Editing a nanobody against a GntR family transcriptional regulator

The target is a DNA-binding GntR family transcriptional regulator from Nocardiopsis; the sequence here may be only one domain of it.

Target sequence: MANTPEQPYLKVLNALRSAVDSGSLSPGDKYPSINELVKEHGVAPTTARRALTKLQEAGIAEPRHGIGWFVTVPPPPQATLEERVASLEVEVRELREQLDSRVS

Starting nanobody: QVQLQESGGGLVQAGGSLRLSCAASGSISSIARTDWDRQAPGKQRELVATIQSNGEAYYADSVKGRFTISRDNAKNTVYLQMNSLKPEDTAVYYCNALIRTLSGRYYYYWGQGTQVTVSS

Backbone model:
Amino acid sequence: MANTPEQPYLKVLNALRSAVDSGSLSPGDKYPSINELVKEHGVAPTTARRALTKLQEAGIAEPRHGIGWFVTVPPPPQATLEERVASLEVEVRELREQLDSRVS
Amino acid sequence: QVQLQESGGGLVQAGGSLRLSCAASGSISSIARTDWDRQAPGKQRELVATIQSNGEAYYADSVKGRFTISRDNAKNTVYLQMNSLKPEDTAVYYCNALIRTLSGRYYYYWGQGTQVTVSS
């Protein structure tokens, strides 16, 4: 079911994804600017921005204010706040046990 | 293991120059991108300059023409040459880098920061 024409948006998204997958764009490289994507693909600026935002949601693009969009990698899985607290509680308990053993 | 160490900060009079260094050490395959960010008291951290592995560099508008980012691949070191310094440039400067380790995976690394203070 298609509620709006999505071919221009998907064209840009697929082109950028393919460049990343092939290695034409590598982690750390700059993506084409919104203006360059508009010229290259004949799309509206909002269409180009939508494609970059989808790459950002996938963890392979990041914007750097005033400079542009960059190829990045997904962050490693991060422990939740609860998991981090639990880990710290274990560490505190272990340190207290070392102190209770009195030196040795 | 990869570590970044900044150096070269200090106190300088307006109109002066400083050169910051960010030295990377450890199990490095390649450095994909190095950024210099800065944070002044009470302000948001902002990107100042970035350099890619191919040597292309990009700058925030506030520093264009005054700052130059460069690298020495033999030393795994990135430099920020800061000329015509203004009191508004006063901040802690951080280097951070996207680095491919010998495992083949990419990770971000951050330095501890170096203080730059520009007096009028």
């Amino acid at each position: 079911m298609a509620n709006t024409p999505e071919q221009p948006y998907l064209k840009v998204l697929n082109a950028l994804r393919s460049a990343v997958d092939s290695g034409s764009l590598s982690p750390g490289d700059k993506y084409p600017s919104i203006n360059e994507l508009v010229k290259e693909h004949g799309v509206a600026p909002t269409t180009a921005r939508r494609a970059l935002t989808k790459l950002q949601e996938a963890g392979i693009a990041e914007p750097r204010h005033g400079i542009g969009w960059f190829v990045t990698v997904p962050p490693p899985p991060q422990a939740t706040l609860e998991e981090r607290v639990a880990s710290l509680e274990v560490e505190v308990r272990e340190l207290r046990e070392q102190l209770d053993s009195r030196v040795s | 293991q990869v570590q970044l160490q900044e150096s070269g900060g200090g106190l300088v009079q307006a109109g002066g120059s400083l050169r910051l260094s960010c030295a990377a050490s450890g199990s490095i395959s390649s450095i994909a991108r190095t950024d210099w960010d800065r944070q002044a008291p009470g302000k948001q951290r902002e990107l100042v300059a970035t350099i890619q592995s191919n040597g292309e560099a990009y700058y925030a508008d506030s520093v264009k023409g005054r700052f130059t980012i460069s690298r020495d691949n033999a030393k795994n070191t990135v430099y920020l040459q800061m000329n015509s310094l203004k009191p508004e440039d006063t901040a802690v400067y951080y280097c951070n880098a996207l680095i491919r380790t010998l495992s083949g995976r990419y990770y971000y690394y951050w330095g501890q920061g170096t203080q730059v203070t520009v007096s009028s």

Every structure and every binding outcome below is computed, the outcomes being judged from predicted complexes and not from any laboratory measurement.

The first variant carries threonine in place of Tyr106, and its predicted binding to the target probably deteriorates, so the starting design remains the current lead. Residues are counted straight along each chain, not by an antibody scheme. Tyr106 sits in CDR3, the third binding loop, where its ring packs against the target's Pro27 and Val73. With threonine there, the prediction no longer settles on a dependable arrangement. A likely reason is that threonine is small and has no aromatic ring to cover those two nonpolar residues.

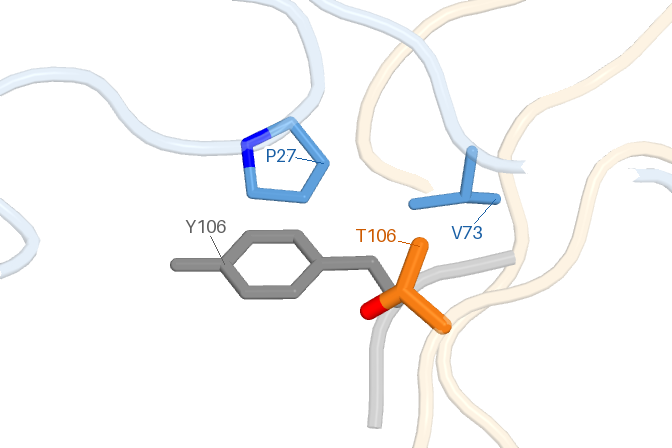
Threonine in place of Tyr106, with the old side chain in gray, the new one in orange and the target's Pro27 and Val73 in blue. Here and below, any dashes link polar atoms that lie close in one sampled model; the text counts only contacts that most of the models share.

Relative to the current lead, tryptophan in place of Thr50 seems to disfavor complex formation with the target, as modelled, and the edit is not kept. Thr50 belongs to CDR2 and packs on the target's Phe70. Tryptophan is also able to pack on an aromatic ring, yet the model finds no reliable placement for the variant. Its bulk may simply be too much for this spot, though without a trustworthy pose that remains a guess.

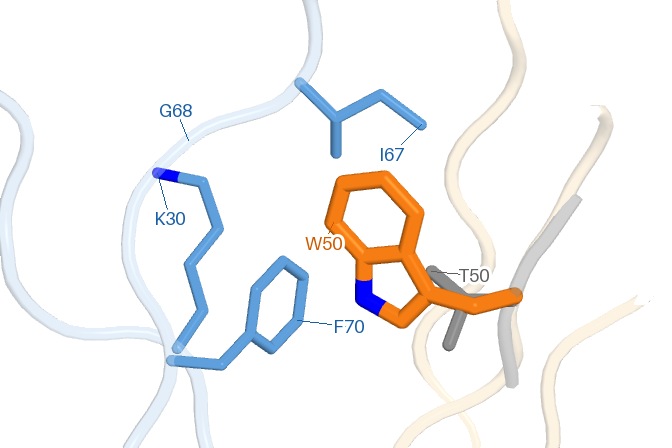
Tryptophan in place of Thr50, laid onto the earlier design's pose, near the target's Ile67 and Phe70.

Binding is evaluated next for glycine in place of Asp35, which hurts it, according to the prediction; the lead stands. Asp35, in CDR1, forms a salt bridge with the target's Arg64. Glycine has no side chain to offer, and the predicted complex loses its definition. The plain inference is that Arg64 misses a negatively charged partner, even though the binder's Asp37 also pairs with it in this lead.

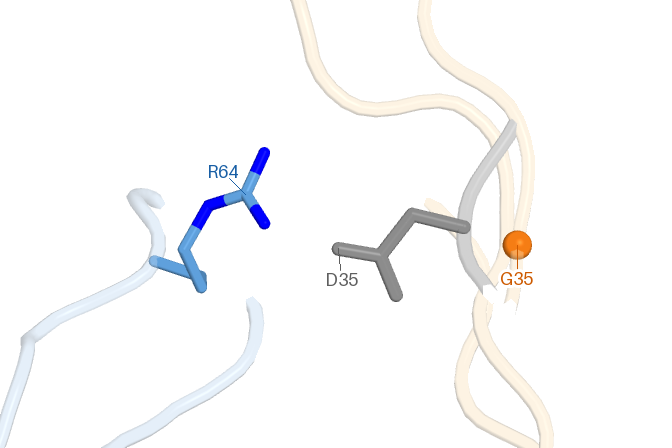
Glycine in place of Asp35, laid onto the earlier design's pose, beside the target's Arg64.

For the variant with tryptophan in place of Arg33, predicted binding probably deteriorates, and the lead is unchanged. Arg33 is a CDR1 residue with mixed surroundings: it packs on the target's Gly28 and Phe70, forms a salt bridge with Glu62, and lies close to the like-charged Arg64. The variant yields no pose worth trusting, so its new contacts can't be read. In this version of the binder, losing the positive charge that pairs with Glu62 may be part of the cost.

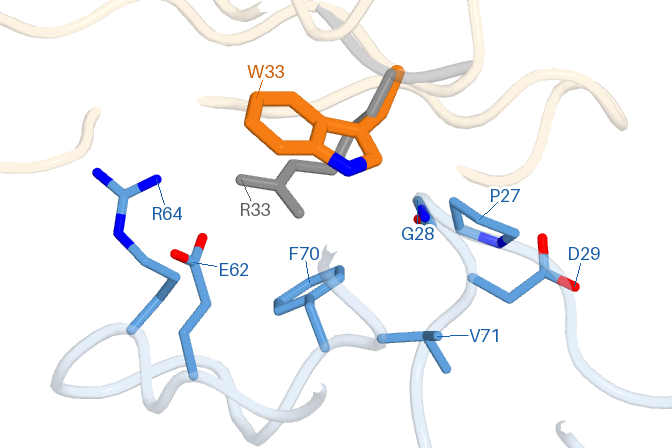
Tryptophan in place of Arg33, laid onto the earlier design's pose, with the target's Gly28, Glu62, Arg64 and Phe70 among the residues drawn.

Relative to the current lead, tyrosine in place of the same Arg33 seems to disfavor complex formation with the target, again as a prediction, so arginine stays. Tyrosine is smaller than tryptophan and carries a polar hydroxyl, but here too the modelled interface is left uncertain. Like tryptophan, it can't replace the salt bridge to the target's Glu62, which may matter in this setting.

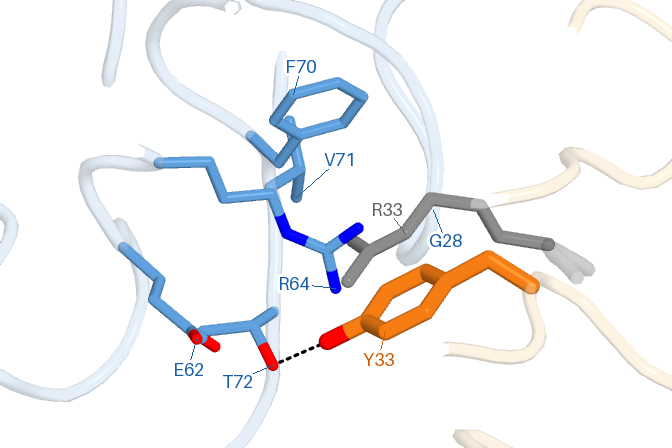
Tyrosine in place of Arg33, with the target's Gly28, Glu62, Arg64 and Phe70 among the residues drawn.

Binding is then evaluated for isoleucine in place of Tyr59, which is predicted to hurt it; the edit is dropped. Tyr59 lies in CDR2 and makes only marginal contact with the target's Ile67. The variant has no well-defined pose. So slight a contact does not account for the loss, and the reason stays open.

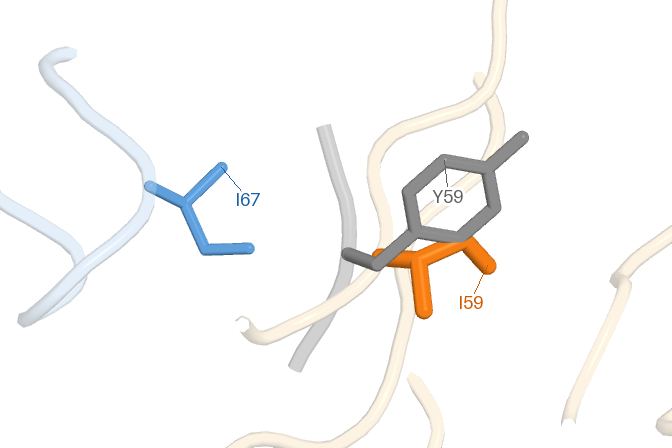
Isoleucine in place of Tyr59, near the target's Ile67.

For the variant with leucine in place of Thr50, predicted binding to the target probably improves, and it becomes the current lead. Leu50 packs on the target's Phe70, as Thr50 did. Nearby, the binder's Gln52 now packs on Phe70 as well, and its side chain hydrogen-bonds to the backbone of the target's Gly28. Leucine is larger and more nonpolar than threonine but less bulky than tryptophan, which plausibly suits a position facing a phenylalanine.

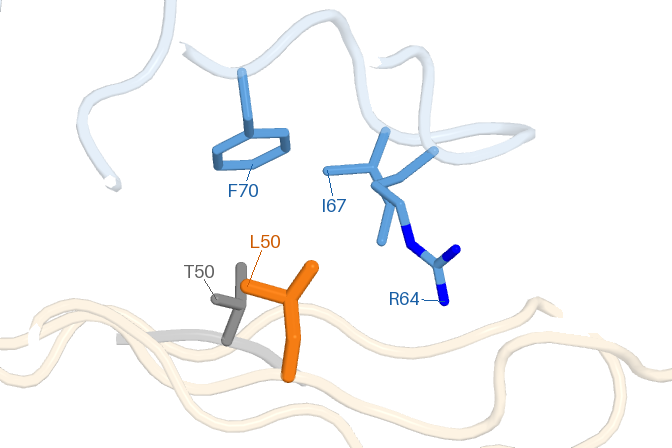
Leucine in place of Thr50, with the target's Arg64, Ile67 and Phe70.

Relative to this lead, tyrosine in place of Arg105 seems to favor complex formation with the target, by the prediction, and the edit is carried forward alongside Leu50. Arg105, in CDR3, has no steady contact with the target. Tyr105 packs on the target's Pro76, part of a run of four prolines. Aromatic rings commonly pack well against proline, so this new contact is a reasonable explanation for the gain.

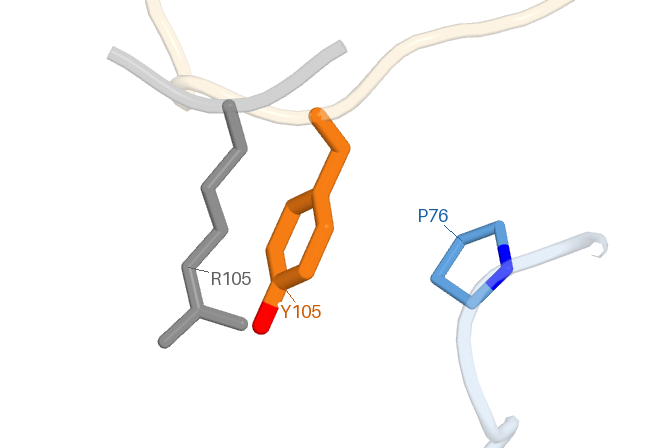
Tyrosine in place of Arg105, beside the target's Pro76.

Binding is evaluated for alanine in place of Leu102, which neither helps nor hurts it, as far as the prediction can tell, and the lead keeps its leucine. This CDR3 residue has no steady target contact before the edit, and alanine has none after it. The predicted pose shifts somewhat, but the outcome is about the same. A side chain that doesn't touch the target can plausibly be trimmed at little cost.

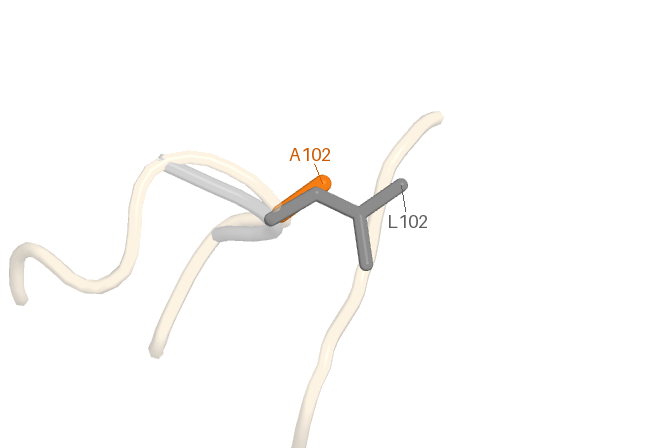
Alanine in place of Leu102, with the old binder laid onto the new pose and no target residue close enough to be drawn.

For the variant with isoleucine in place of Leu98, predicted binding probably improves, and this becomes the current lead. Leu98, in CDR3, packs on the target's Pro27; Ile98 packs on Pro27, Thr72 and Val73. The pose shifts too. The binder's Tyr107 now packs on the target's Pro75 and Pro77, while Tyr108 gives up hydrogen bonds to Glu62 and Thr72 and gains a backbone-to-backbone one with Pro74. Leucine and isoleucine are equally greasy and alike in size, so the benefit probably comes from the wider set of contacts in the shifted pose rather than from any change in polarity.

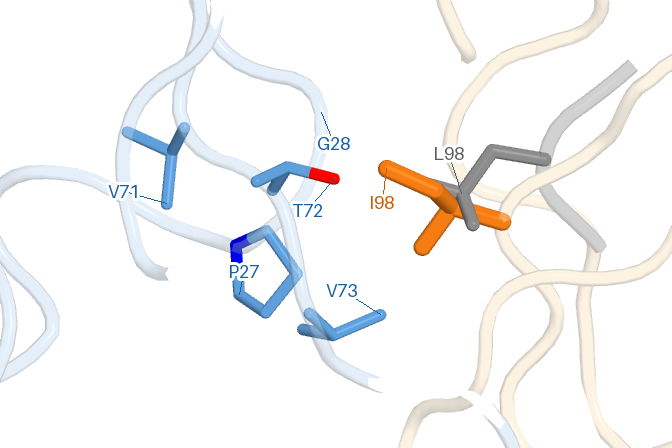
Isoleucine in place of Leu98, with the target's Pro27, Thr72 and Val73 among the residues drawn.

Relative to the current lead, aspartate in place of Tyr58 seems to disfavor complex formation with the target, as computed, and the tyrosine is retained. In the lead, this CDR2 residue packs on the target's Lys30, Ile67 and Phe70. Asp58 forms a salt bridge with Lys30 and still touches Ile67, but no longer packs on Phe70. Around it, the side chain of Gln52 moves its hydrogen bond from the backbone of Gly28 to that of Lys30, Tyr107 leaves Pro75, and Tyr105 picks up Pro77. The new charge pair apparently doesn't make up for the lost aromatic packing.

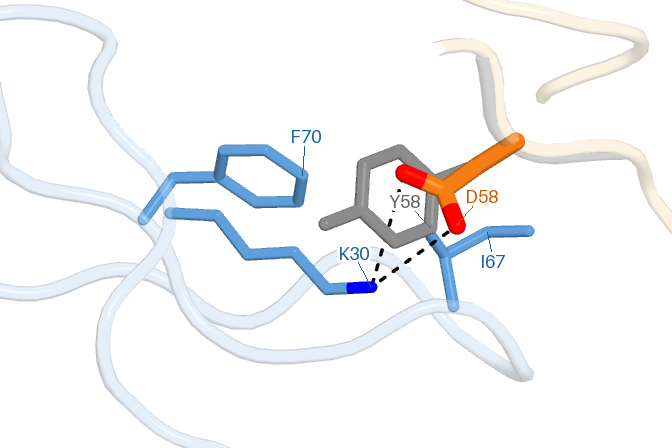
Aspartate in place of Tyr58, with the old binder laid onto the new pose and the target's Lys30, Ile67 and Phe70.

Binding is evaluated for threonine in place of Leu50, which hurts it badly in the prediction, so leucine stays. This restores the starting residue, but in a binder that now also has Tyr105 and Ile98. Leu50 packs on the target's Phe70; with threonine, the model offers no settled complex. The result agrees with the earlier gain from leucine, and the smaller, more polar side chain probably gives Phe70 too little nonpolar cover.

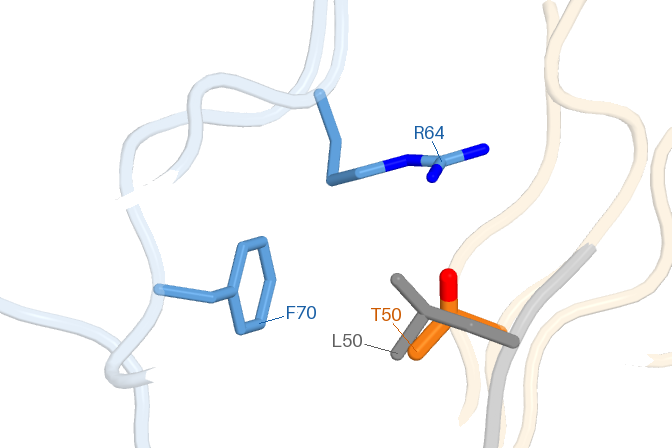
Threonine in place of Leu50, laid onto the earlier design's pose, with the target's Arg64 and Phe70.

For the variant with tyrosine in place of Arg33, now made on the newer lead, predicted binding to the target probably improves, and it takes over as the current lead. Tyr33 keeps the packing on the target's Gly28 and Phe70 and exchanges the salt bridge with Glu62 for a hydrogen bond to Arg64. Leu50 also comes to pack on Arg64, and Gln52 on Phe70. The same edit fared worse on the starting design, so its value depends on the background. Leu50, Tyr105 and Ile98 all separate the two tests, and nothing here shows which of them matters. In this setting, an aromatic ring with a polar hydroxyl seems to serve both Phe70 and Arg64.

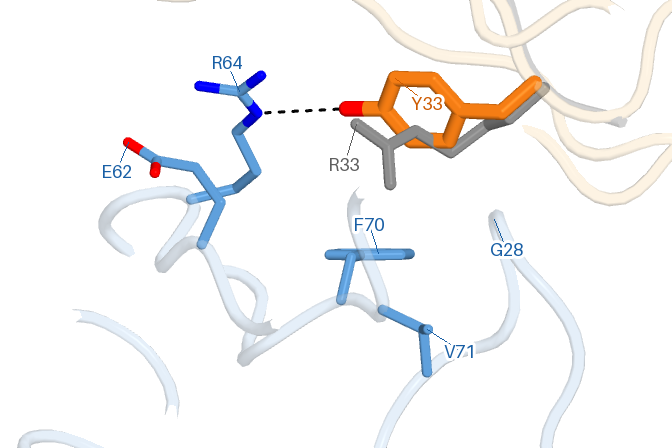
Tyrosine in place of Arg33 on the newer lead, with the target's Gly28, Glu62, Arg64 and Phe70 among the residues drawn.

Relative to the current lead, asparagine in place of Tyr33 seems to disfavor complex formation with the target strongly, in the model's judgment, and Tyr33 is kept. Asparagine is polar and can hydrogen-bond, but it has no ring to pack on the target's Phe70. The prediction finds no dependable pose for it. Losing that aromatic surface is the likeliest reason.

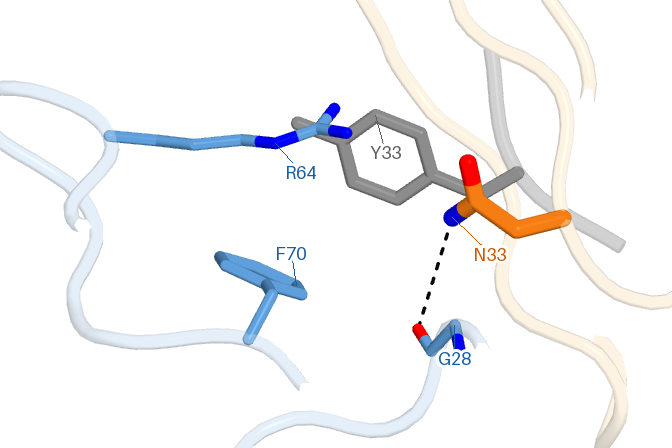
Asparagine in place of Tyr33, with the target's Gly28, Arg64 and Phe70.

Binding is evaluated for arginine in place of Tyr109, which is predicted to hurt it severely; the lead holds. Tyr109, in CDR3, packs on the target's Pro76, and Arg109 finds no steady partner. The disturbance spreads: Tyr107 loses Pro75 and Pro76, and Ile98 trades Val73 for Pro27. A charged, flexible side chain is probably a poor substitute for an aromatic ring on this proline-rich stretch.

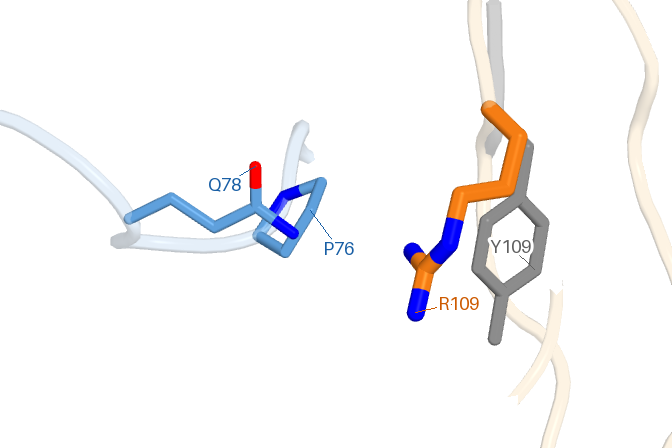
Arginine in place of Tyr109, with the old binder laid onto the new pose and the target's Pro76 and Gln78.

For the variant with leucine in place of Tyr107, predicted binding probably deteriorates by a wide margin, and the tyrosine remains. Tyr107, also in CDR3, packs on the target's Pro75, Pro76 and Pro77. Leu107 gives up all three and only grazes Val73, while Ile98, Tyr106 and Tyr108 lose their packing on Val73. Tyr58 gains Phe70, which evidently isn't enough. Leucine is nonpolar too, so what seems to be missing is the broad aromatic ring.

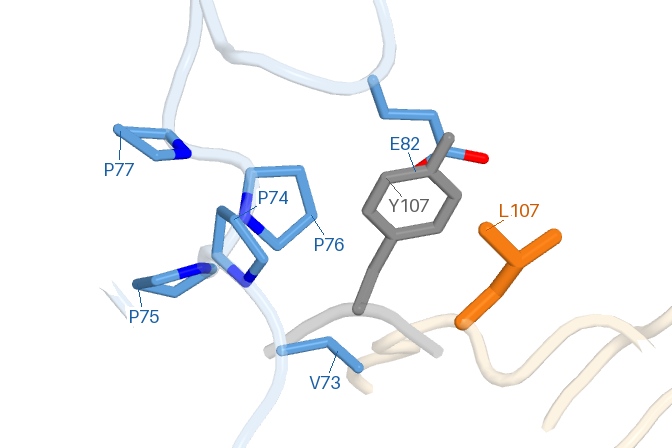
Leucine in place of Tyr107, with the target's Val73, Pro75, Pro76 and Pro77 among the residues drawn.

The overall best design therefore carries Tyr33, Leu50, Ile98 and Tyr105. Its binding is predicted to be far better than the starting design's, through a confidently modelled interface.

Final nanobody: QVQLQESGGGLVQAGGSLRLSCAASGSISSIAYTDWDRQAPGKQRELVALIQSNGEAYYADSVKGRFTISRDNAKNTVYLQMNSLKPEDTAVYYCNAIIRTLSGYYYYYWGQGTQVTVSS

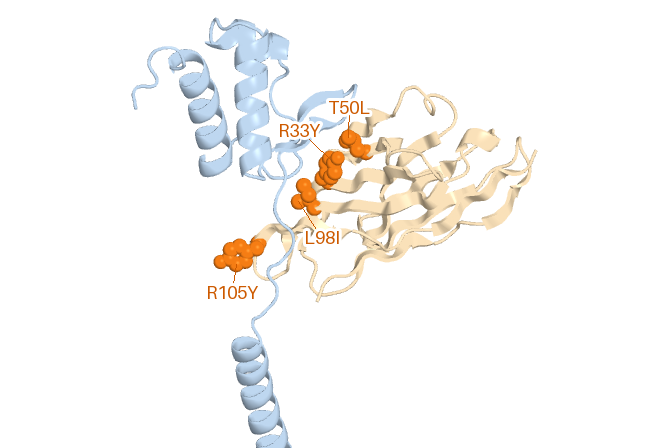
The whole final complex, with the target in pale blue, the binder in pale orange and the side chains that differ from the start as orange spheres.

What do the predictions favor in a binder for this target? Against the target's prolines 75 to 77, they favor aromatic side chains: Tyr107 and Tyr109 carry this contact, and neither leucine at 107 nor arginine at 109 replaces them. Tyr105 is preferred to arginine, although its own proline contact is not among those of the final complex. Nearby, Tyr106 and Ile98 supply nonpolar cover around Val73, with Tyr106 also reaching Pro27.

Around the target's Phe70, the predictions favor a mid-sized nonpolar residue at 50, where leucine beats threonine in two backgrounds and tryptophan fails in the one tried. Tyrosine is preferred to aspartate at 58. At 33, tyrosine is favored only once the other edits are in place, and asparagine is a poor replacement for it. The target's Arg64 wants a negative partner, and Asp35 provides one.

The things to avoid are small polar residues at 33, 50 and 106, a charge in place of the tyrosines at 58 and 109, and the loss of Asp35. Position 102 looks tolerant of trimming, while Tyr59 is best left alone, for reasons the contacts don't reveal.